Q: What is the target?

A: It is a DUF2097 domain-containing protein from Methanobacteriaceae, possibly just one domain of it.

Q: The target sequence is: MEKILKMDCDEAISYVKDNVNDYDYLELSYNRVFTPGEVISVETDHLKGKDVCNVMIQVKGDTVRNTILIDLEEVKDDLIEMRHVPKDKEEGILIEIERCEI

The starting design, a 78-residue minibinder, is: DEEMERFLRRLLAIYGRELVRAKRKGRSLYDTVHSIQKQFLRELKKQAPDASISELNAHRFEFFTRLDVILEAVKAMN

The predicted pose of the binder on its target:
Amino acid sequence: MEKILKMDCDEAISYVKDNVNDYDYLELSYNRVFTPGEVISVETDHLKGKDVCNVMIQVKGDTVRNTILIDLEEVKDDLIEMRHVPKDKEEGILIEIERCEI
Amino acid sequence: DEEMERFLRRLLAIYGRELVRAKRKGRSLYDTVHSIQKQFLRELKKQAPDASISELNAHRFEFFTRLDVILEAVKAMN
């Protein structure tokens, strides 16, 4: 049974940092962009006084060039929804995101 | 720029050899490629520390377009 969580944008980024691992499936919906695929990495950093959450997703499973790097902190205000399926699970977690800034 | 092209060529040779070695030793090419993607991003950030996400993605697309060709050749090895 698929679980539905509701949270704000800061909580959503924390969810990714704490719960999303290499090889998991992740769908990101932000603004008018939909990025579904296999998680290659989640890397956090603090650069030049800014928090960074870099997620690398391989969008179409069998070619490496079809990967994209996304900084979730850059798109934080545009996040709408995520769907996360841990690599060992058949069912996912749907995350509905409340925008943090107007 | 010529410095970036030398960087990409150097890493392509290194990772190409790593893929051949993994294939010959019966190691997972899937896991090897996974590791290469993470390694490449770290090296690329060192090479271009001021690059935007868009610029990083452009360099990654160029590099992995070339690595995909090598990967297909490695998969075909006996």

Where do they meet?

A: The binder's second and third helices lie across target strands bearing Tyr23, Ile40, Met56, Thr67 and Leu69, and loops bearing Asp22, Val64 and Arg65. All structures and binding effects here come from computer modelling, not measurement.

Q: Substitutions are always in the binder, and each step is compared with the running best, initially the starting design. What about Gln37Arg with Lys45Arg? Gln37 rests on target Ile40 and Val64, while Lys45 grazes Glu43 and Asn54.

A: The predicted effect is strongly negative, and no reliable binding pose emerges. Arginine may be too long and charged for the nonpolar surroundings of position 37, though either substitution could be responsible.

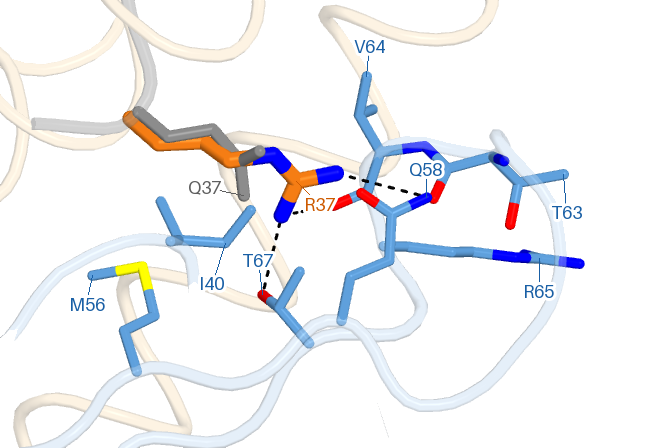
Gln37Arg near target Ile40, Met56 and Val64, with the old side chain gray, the new one orange and target residues blue. Dashes in these pictures mark polar contacts in a single prediction; some don't hold up in repeat predictions, and the text doesn't count them.

Q: And Gln37Glu with Lys38Ala? Besides Gln37's contacts, this involves Lys38, which forms a salt bridge with target Asp22 and lies against Ser41.

A: Here too the predicted effect is very negative, with the binder's placement uncertain. Alanine cannot form the salt bridge, and glutamate may bring an unpaired charge against nonpolar side chains.

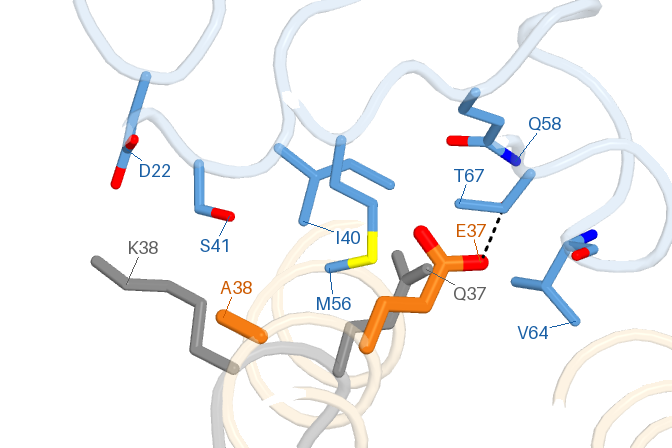
Gln37Glu and Lys38Ala near target Asp22, Ile40, Ser41 and Val64.

Q: Neither Gln47 nor Ala58 keeps any contact with the target. What do Gln47Glu and Ala58Arg do?

A: Their predicted effect is neutral. The new residues also stay clear of the target, which probably explains the tolerance.

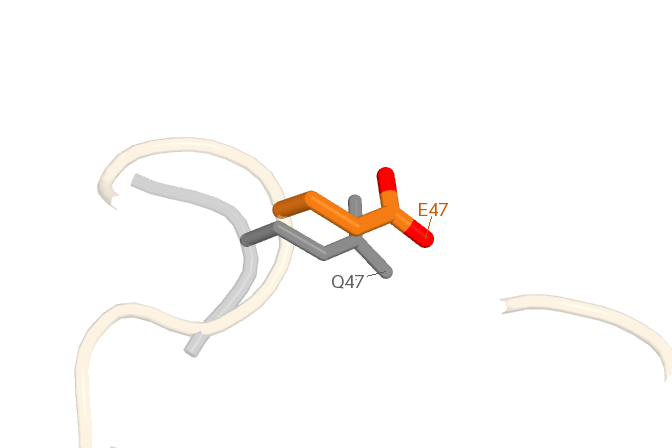
Gln47Glu, with no target residue close enough to draw.

Q: Next come Phe61His and Asp68Glu. Phe61 leans on target Arg65. Asp68 touches Val64, forms a salt bridge with Arg65 and hydrogen-bonds to the backbone of both.

A: The prediction is essentially unchanged. His61 still leans on Arg65 and adds a hydrogen bond to its backbone. Glu68 gives up the backbone bonds but keeps the salt bridge and touches Thr63 and Val64. Binder Tyr30 stops packing against Glu38. Gains and losses may cancel.

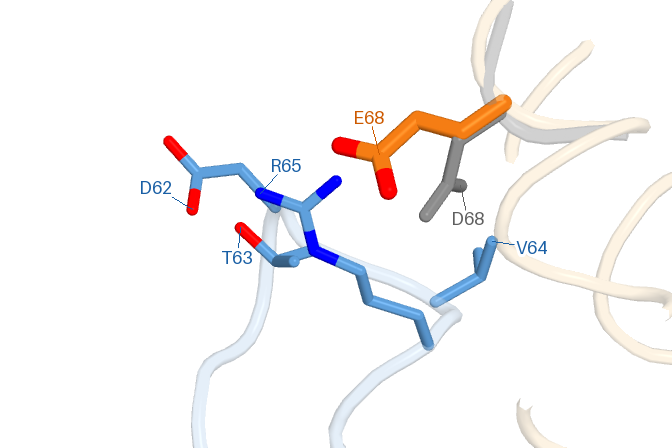
Asp68Glu beside target Thr63, Val64 and Arg65.

Q: Suppose Asp68Glu comes with Thr65Ser instead, where binder Thr65 only brushes target Arg65?

A: Again the predicted effect is neutral. Ser65 remains marginal, Glu68 makes the same contacts as before, and binder Gln37 slips off Val64. Either acidic residue seems able to partner Arg65.

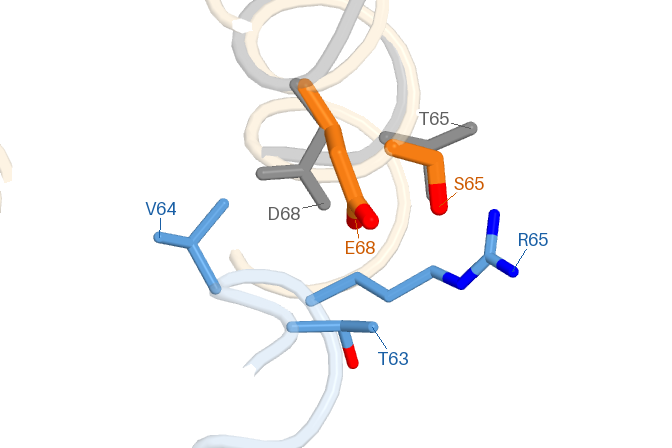
Asp68Glu and Thr65Ser near target Thr63, Val64 and Arg65.

Q: What about His34Tyr with Phe64Lys? His34 fits against target Asp22, Tyr23 and Ile40, hydrogen-bonding to Asp22 and the Ile40 backbone. Phe64 covers target Val64 and Arg65.

A: A large negative effect is predicted, and no trustworthy pose is found. Tyrosine may not reproduce histidine's bonding, and lysine puts a positive charge near Arg65. Their shares cannot be separated.

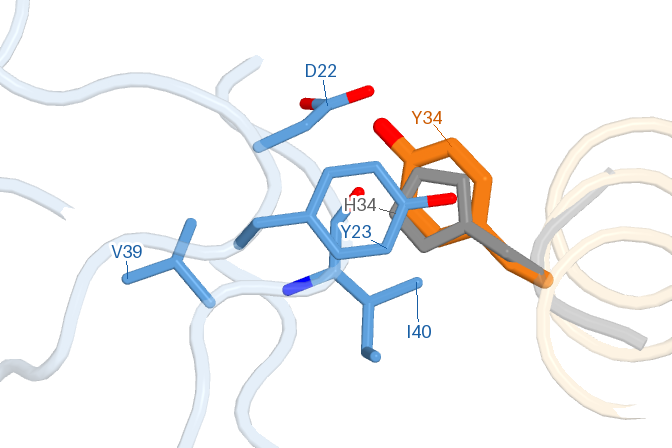
His34Tyr, laid onto the earlier design's pose, near target Asp22, Tyr23 and Ile40.

Q: Both Phe61 and Phe64 contact target Arg65. How do Phe61Leu and Phe64Leu fare?

A: The predicted effect is negative. Leu64 still meets Val64 and Arg65, but Leu61 hardly reaches Arg65. Binder Ile53, Asn57 and Asp68 each lose a contact, while Arg42 gains a salt bridge to target Glu43 and Arg60 reaches Leu69. Flat rings may cover Arg65 better than leucines do.

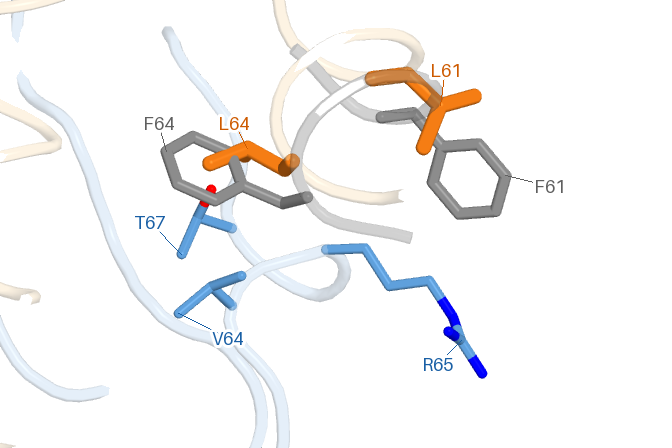
Phe64Leu and Phe61Leu near target Val64, Arg65 and Thr67.

Q: Leu41 nestles against target Met56 and Leu69. What happens with Leu41Tyr plus Phe61Asp, which replaces a ring lying on Arg65?

A: The pair has a sharply negative predicted effect and gives no dependable pose. Tyrosine could crowd that hydrophobic patch, and aspartate lacks the ring's broad surface.

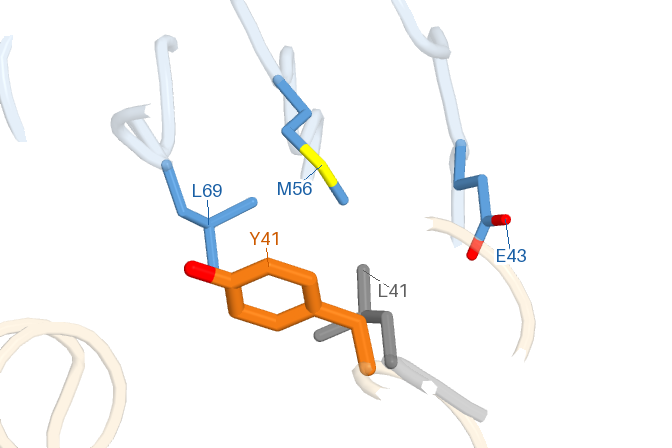
Leu41Tyr near target Glu43, Met56 and Leu69.

Q: Now take Arg9Glu in the first helix and Gln39Arg in the second. Neither original residue has a lasting target contact.

A: This time the predicted effect is positive, and both are carried into the running best. Neither new residue engages the target, so contacts do not explain the gain.

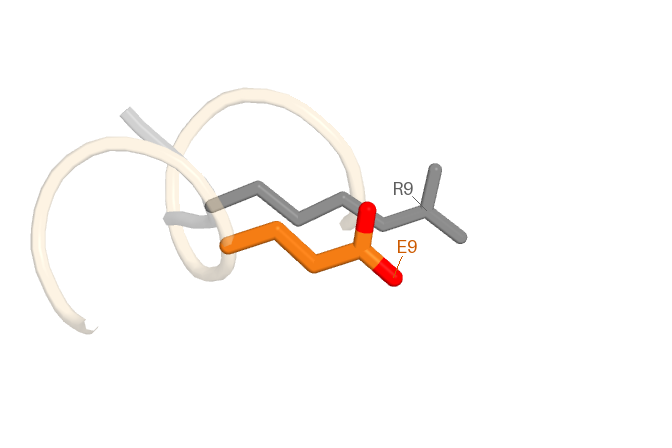
Arg9Glu, with no target residue within drawing range.

Q: What of Lys45Gln with Arg60Val? Lys45 skims target Glu43 and Asn54. Arg60 lies on Met56 and Thr67 and hydrogen-bonds to the Thr67 backbone.

A: The predicted effect is positive, making this the running best. Gln45 stays peripheral, and Val60 touches only Thr67. Binder Asp50 gains a salt bridge to target Lys48, Phe64 reaches Thr67, and Asp68 hydrogen-bonds to Thr63, while binder Phe61, Phe64 and Thr65 come off Arg65. Removing a charge from a largely hydrophobic patch may help, though position 45 changes too.

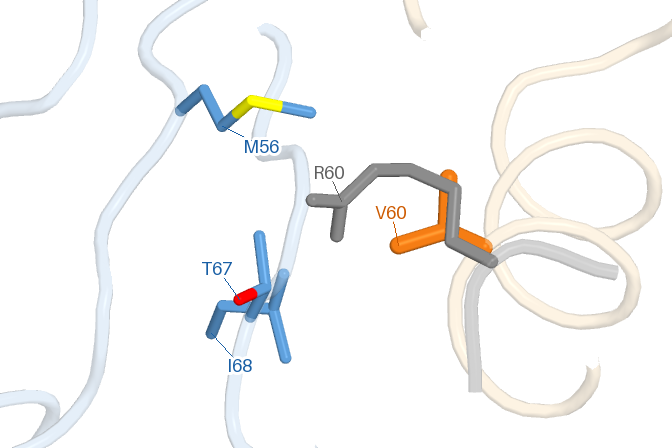
Arg60Val near target Met56, Thr67 and Ile68.

Q: From there, what about Gln45Lys and Val60Met, with Gln45 at the fringe and Val60 on target Thr67?

A: They have a positive predicted effect and enter the running best. Lys45 remains at the fringe, but Met60 spans target Met56, Thr67, Ile68 and Leu69. Binder Phe64 regains Arg65, while the Asp50 salt bridge and Leu56's contact with Leu69 disappear. With Lys45 restored, only position 60 differs from the design of two steps earlier, so methionine is favored over arginine. Its flexible, nonpolar chain probably fills the patch well.

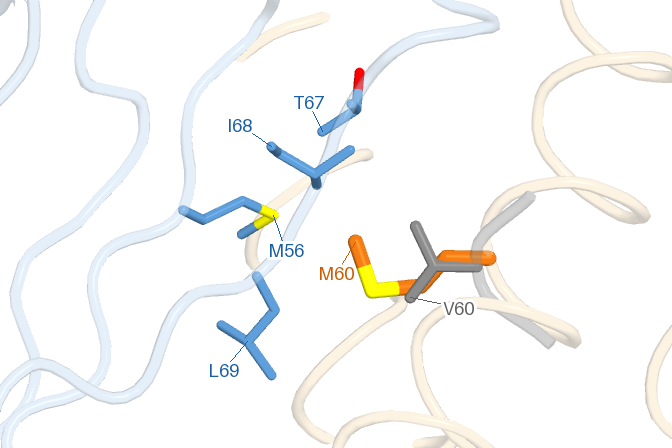
Val60Met against target Met56, Thr67, Ile68 and Leu69.

Q: How about Tyr30Ala with Asn57Asp? Tyr30 sits on target Tyr23 and Glu38 and hydrogen-bonds to Glu38. Asn57 touches Leu69 and hydrogen-bonds to its backbone.

A: The predicted effect is heavily negative. Ala30 loses hold of the target. Asp57 keeps a backbone bond but not the packing, although binder Leu56 returns to Leu69. Both the missing ring and the new charge could be costly.

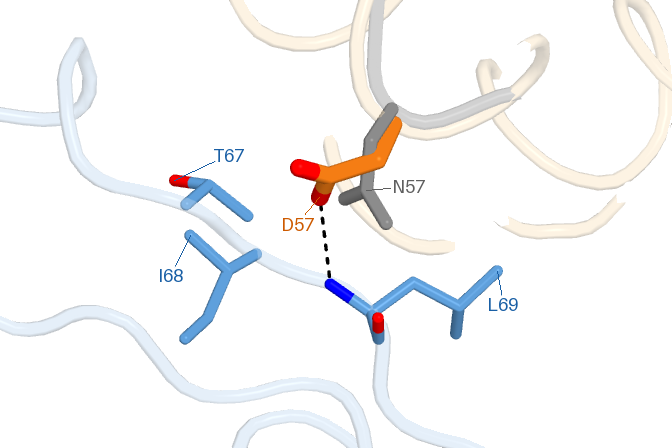
Asn57Asp near target Thr67, Ile68 and Leu69.

Q: And Asp50Tyr with Asp68Pro? Asp50, in a loop, just grazes target Lys48. Asp68 now touches Thr63 and Val64 and pairs with Arg65.

A: For these, the predicted effect is negative. Tyr50 makes no lasting contact and Pro68 only skims Val64, though binder Phe64 picks up Met56. Proline removes the salt bridge that glutamate preserved and may also distort the helix.

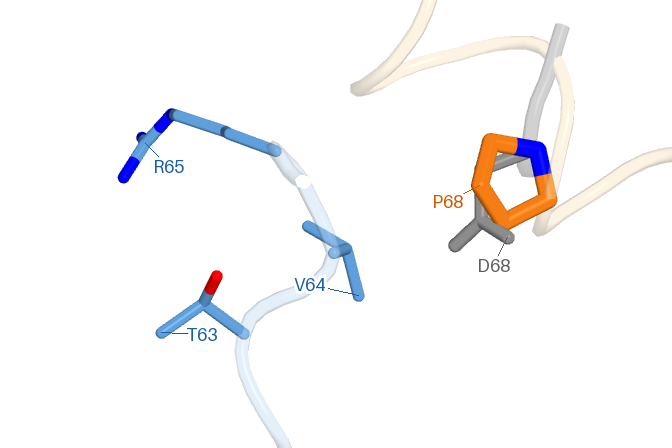
Asp68Pro near target Thr63, Val64 and Arg65.

Q: What if Asn57Asp is paired with Met60Arg? Asn57 holds target Leu69, and Met60 covers the patch from Met56 to Leu69.

A: The predicted effect is negative by a wide margin. Asp57 scarcely meets Leu69, and Arg60 keeps only a hydrogen bond to the Thr67 backbone. Binder Lys38 and Arg42 gain contacts elsewhere, but two charges have replaced neutral packing, which probably suits this patch poorly.

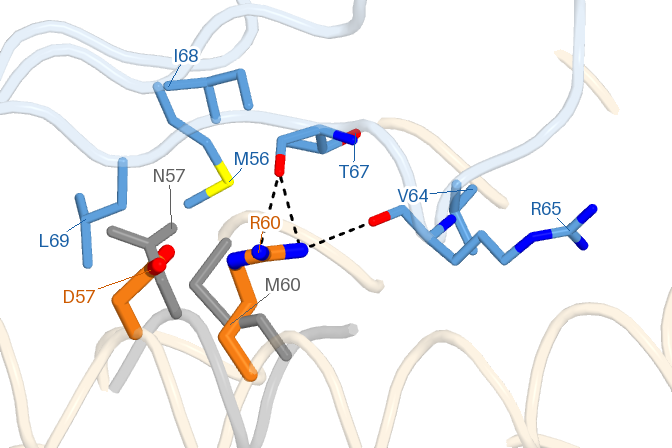
Met60Arg and Asn57Asp near target Met56, Thr67, Ile68 and Leu69.

Q: Consider Tyr30Leu with Phe64Arg. Tyr30 engages target Tyr23 and Glu38, and Phe64 lies on Val64, Arg65 and Thr67.

A: A strongly negative effect is predicted. Leu30, like alanine, has no stable contact, suggesting that tyrosine's reach and hydroxyl matter. Arg64 trades its packing for hydrogen bonds to target Gln58 and Thr67. Binder Gln37 leaves Ile40 and Val64, and Met60 leaves Thr67, despite gains at Lys38 and Arg42. The middle of the interface seems to loosen.

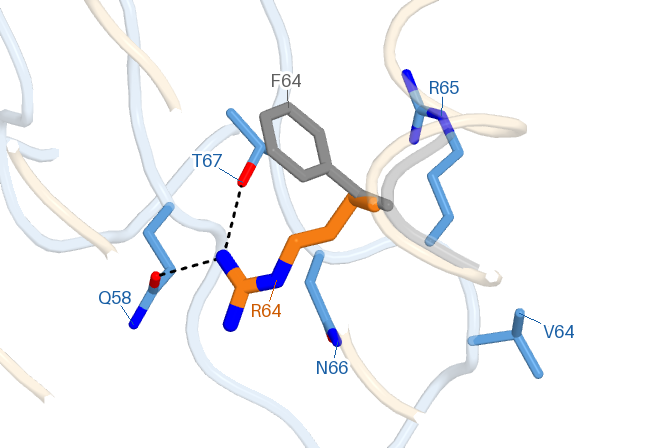
Phe64Arg near target Gln58, Val64, Arg65 and Thr67.

Q: What about His34Tyr with Phe64Tyr? His34 still bonds to target Asp22 and the Ile40 backbone, and Phe64 covers Val64, Arg65 and Thr67.

A: The predicted effect is markedly negative. Tyr34 spreads onto target Glu38 and Val39 and bonds to the backbone of Tyr23, Val39 and Ile40, but loses the hydrogen bond to Asp22. Tyr64 keeps phenylalanine's contacts, and binder Lys38, Lys45 and Leu56 gain others. The added contacts do not explain the decline. The lost bond or a poorly accommodated hydroxyl might.

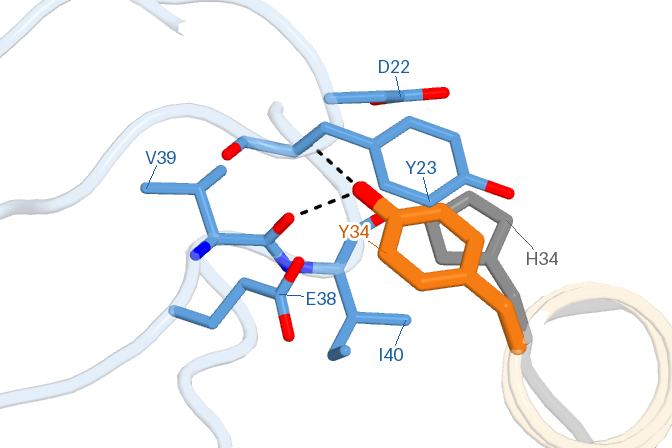
His34Tyr near target Asp22, Tyr23, Glu38, Val39 and Ile40.

Q: Which design is best overall?

A: The one carrying Arg9Glu, Gln39Arg and Arg60Met. Its interface is confidently modelled, and its predicted binding is far better than at the start.

Its sequence is: DEEMERFLERLLAIYGRELVRAKRKGRSLYDTVHSIQKRFLRELKKQAPDASISELNAHMFEFFTRLDVILEAVKAMN

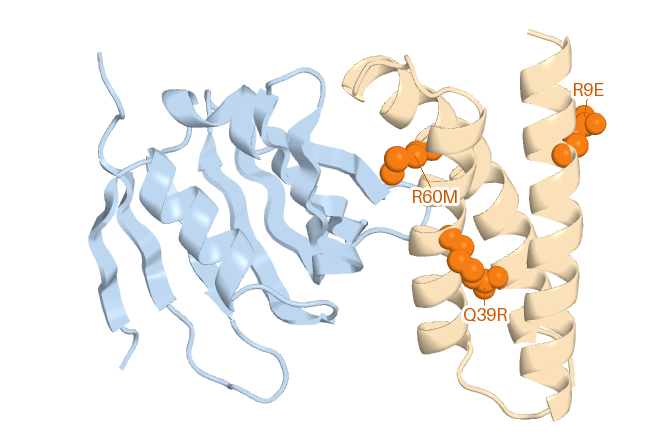
The final complex, with the target pale blue, the binder pale orange and side chains that differ from the start as orange spheres.

Q: What does this target want from a binder?

A: The predictions most clearly favor a long, flexible, nonpolar side chain at position 60, against target Met56, Thr67, Ile68 and Leu69. Other preferences are less certain because substitutions came in pairs. Around the hydrophobic center, they favor binder Leu41, Phe64 and the neutral amides Gln37 and Asn57. At one edge, they favor Tyr30 for target Tyr23 and Glu38, with His34 and Lys38 for Asp22. At the other, they favor a ring at 61 and an acidic residue at 68, near target Arg65.

They argue against charges at binder positions 37, 57, 60 and 64, smaller residues at 30, tyrosine at 34 or 41, and proline at 68.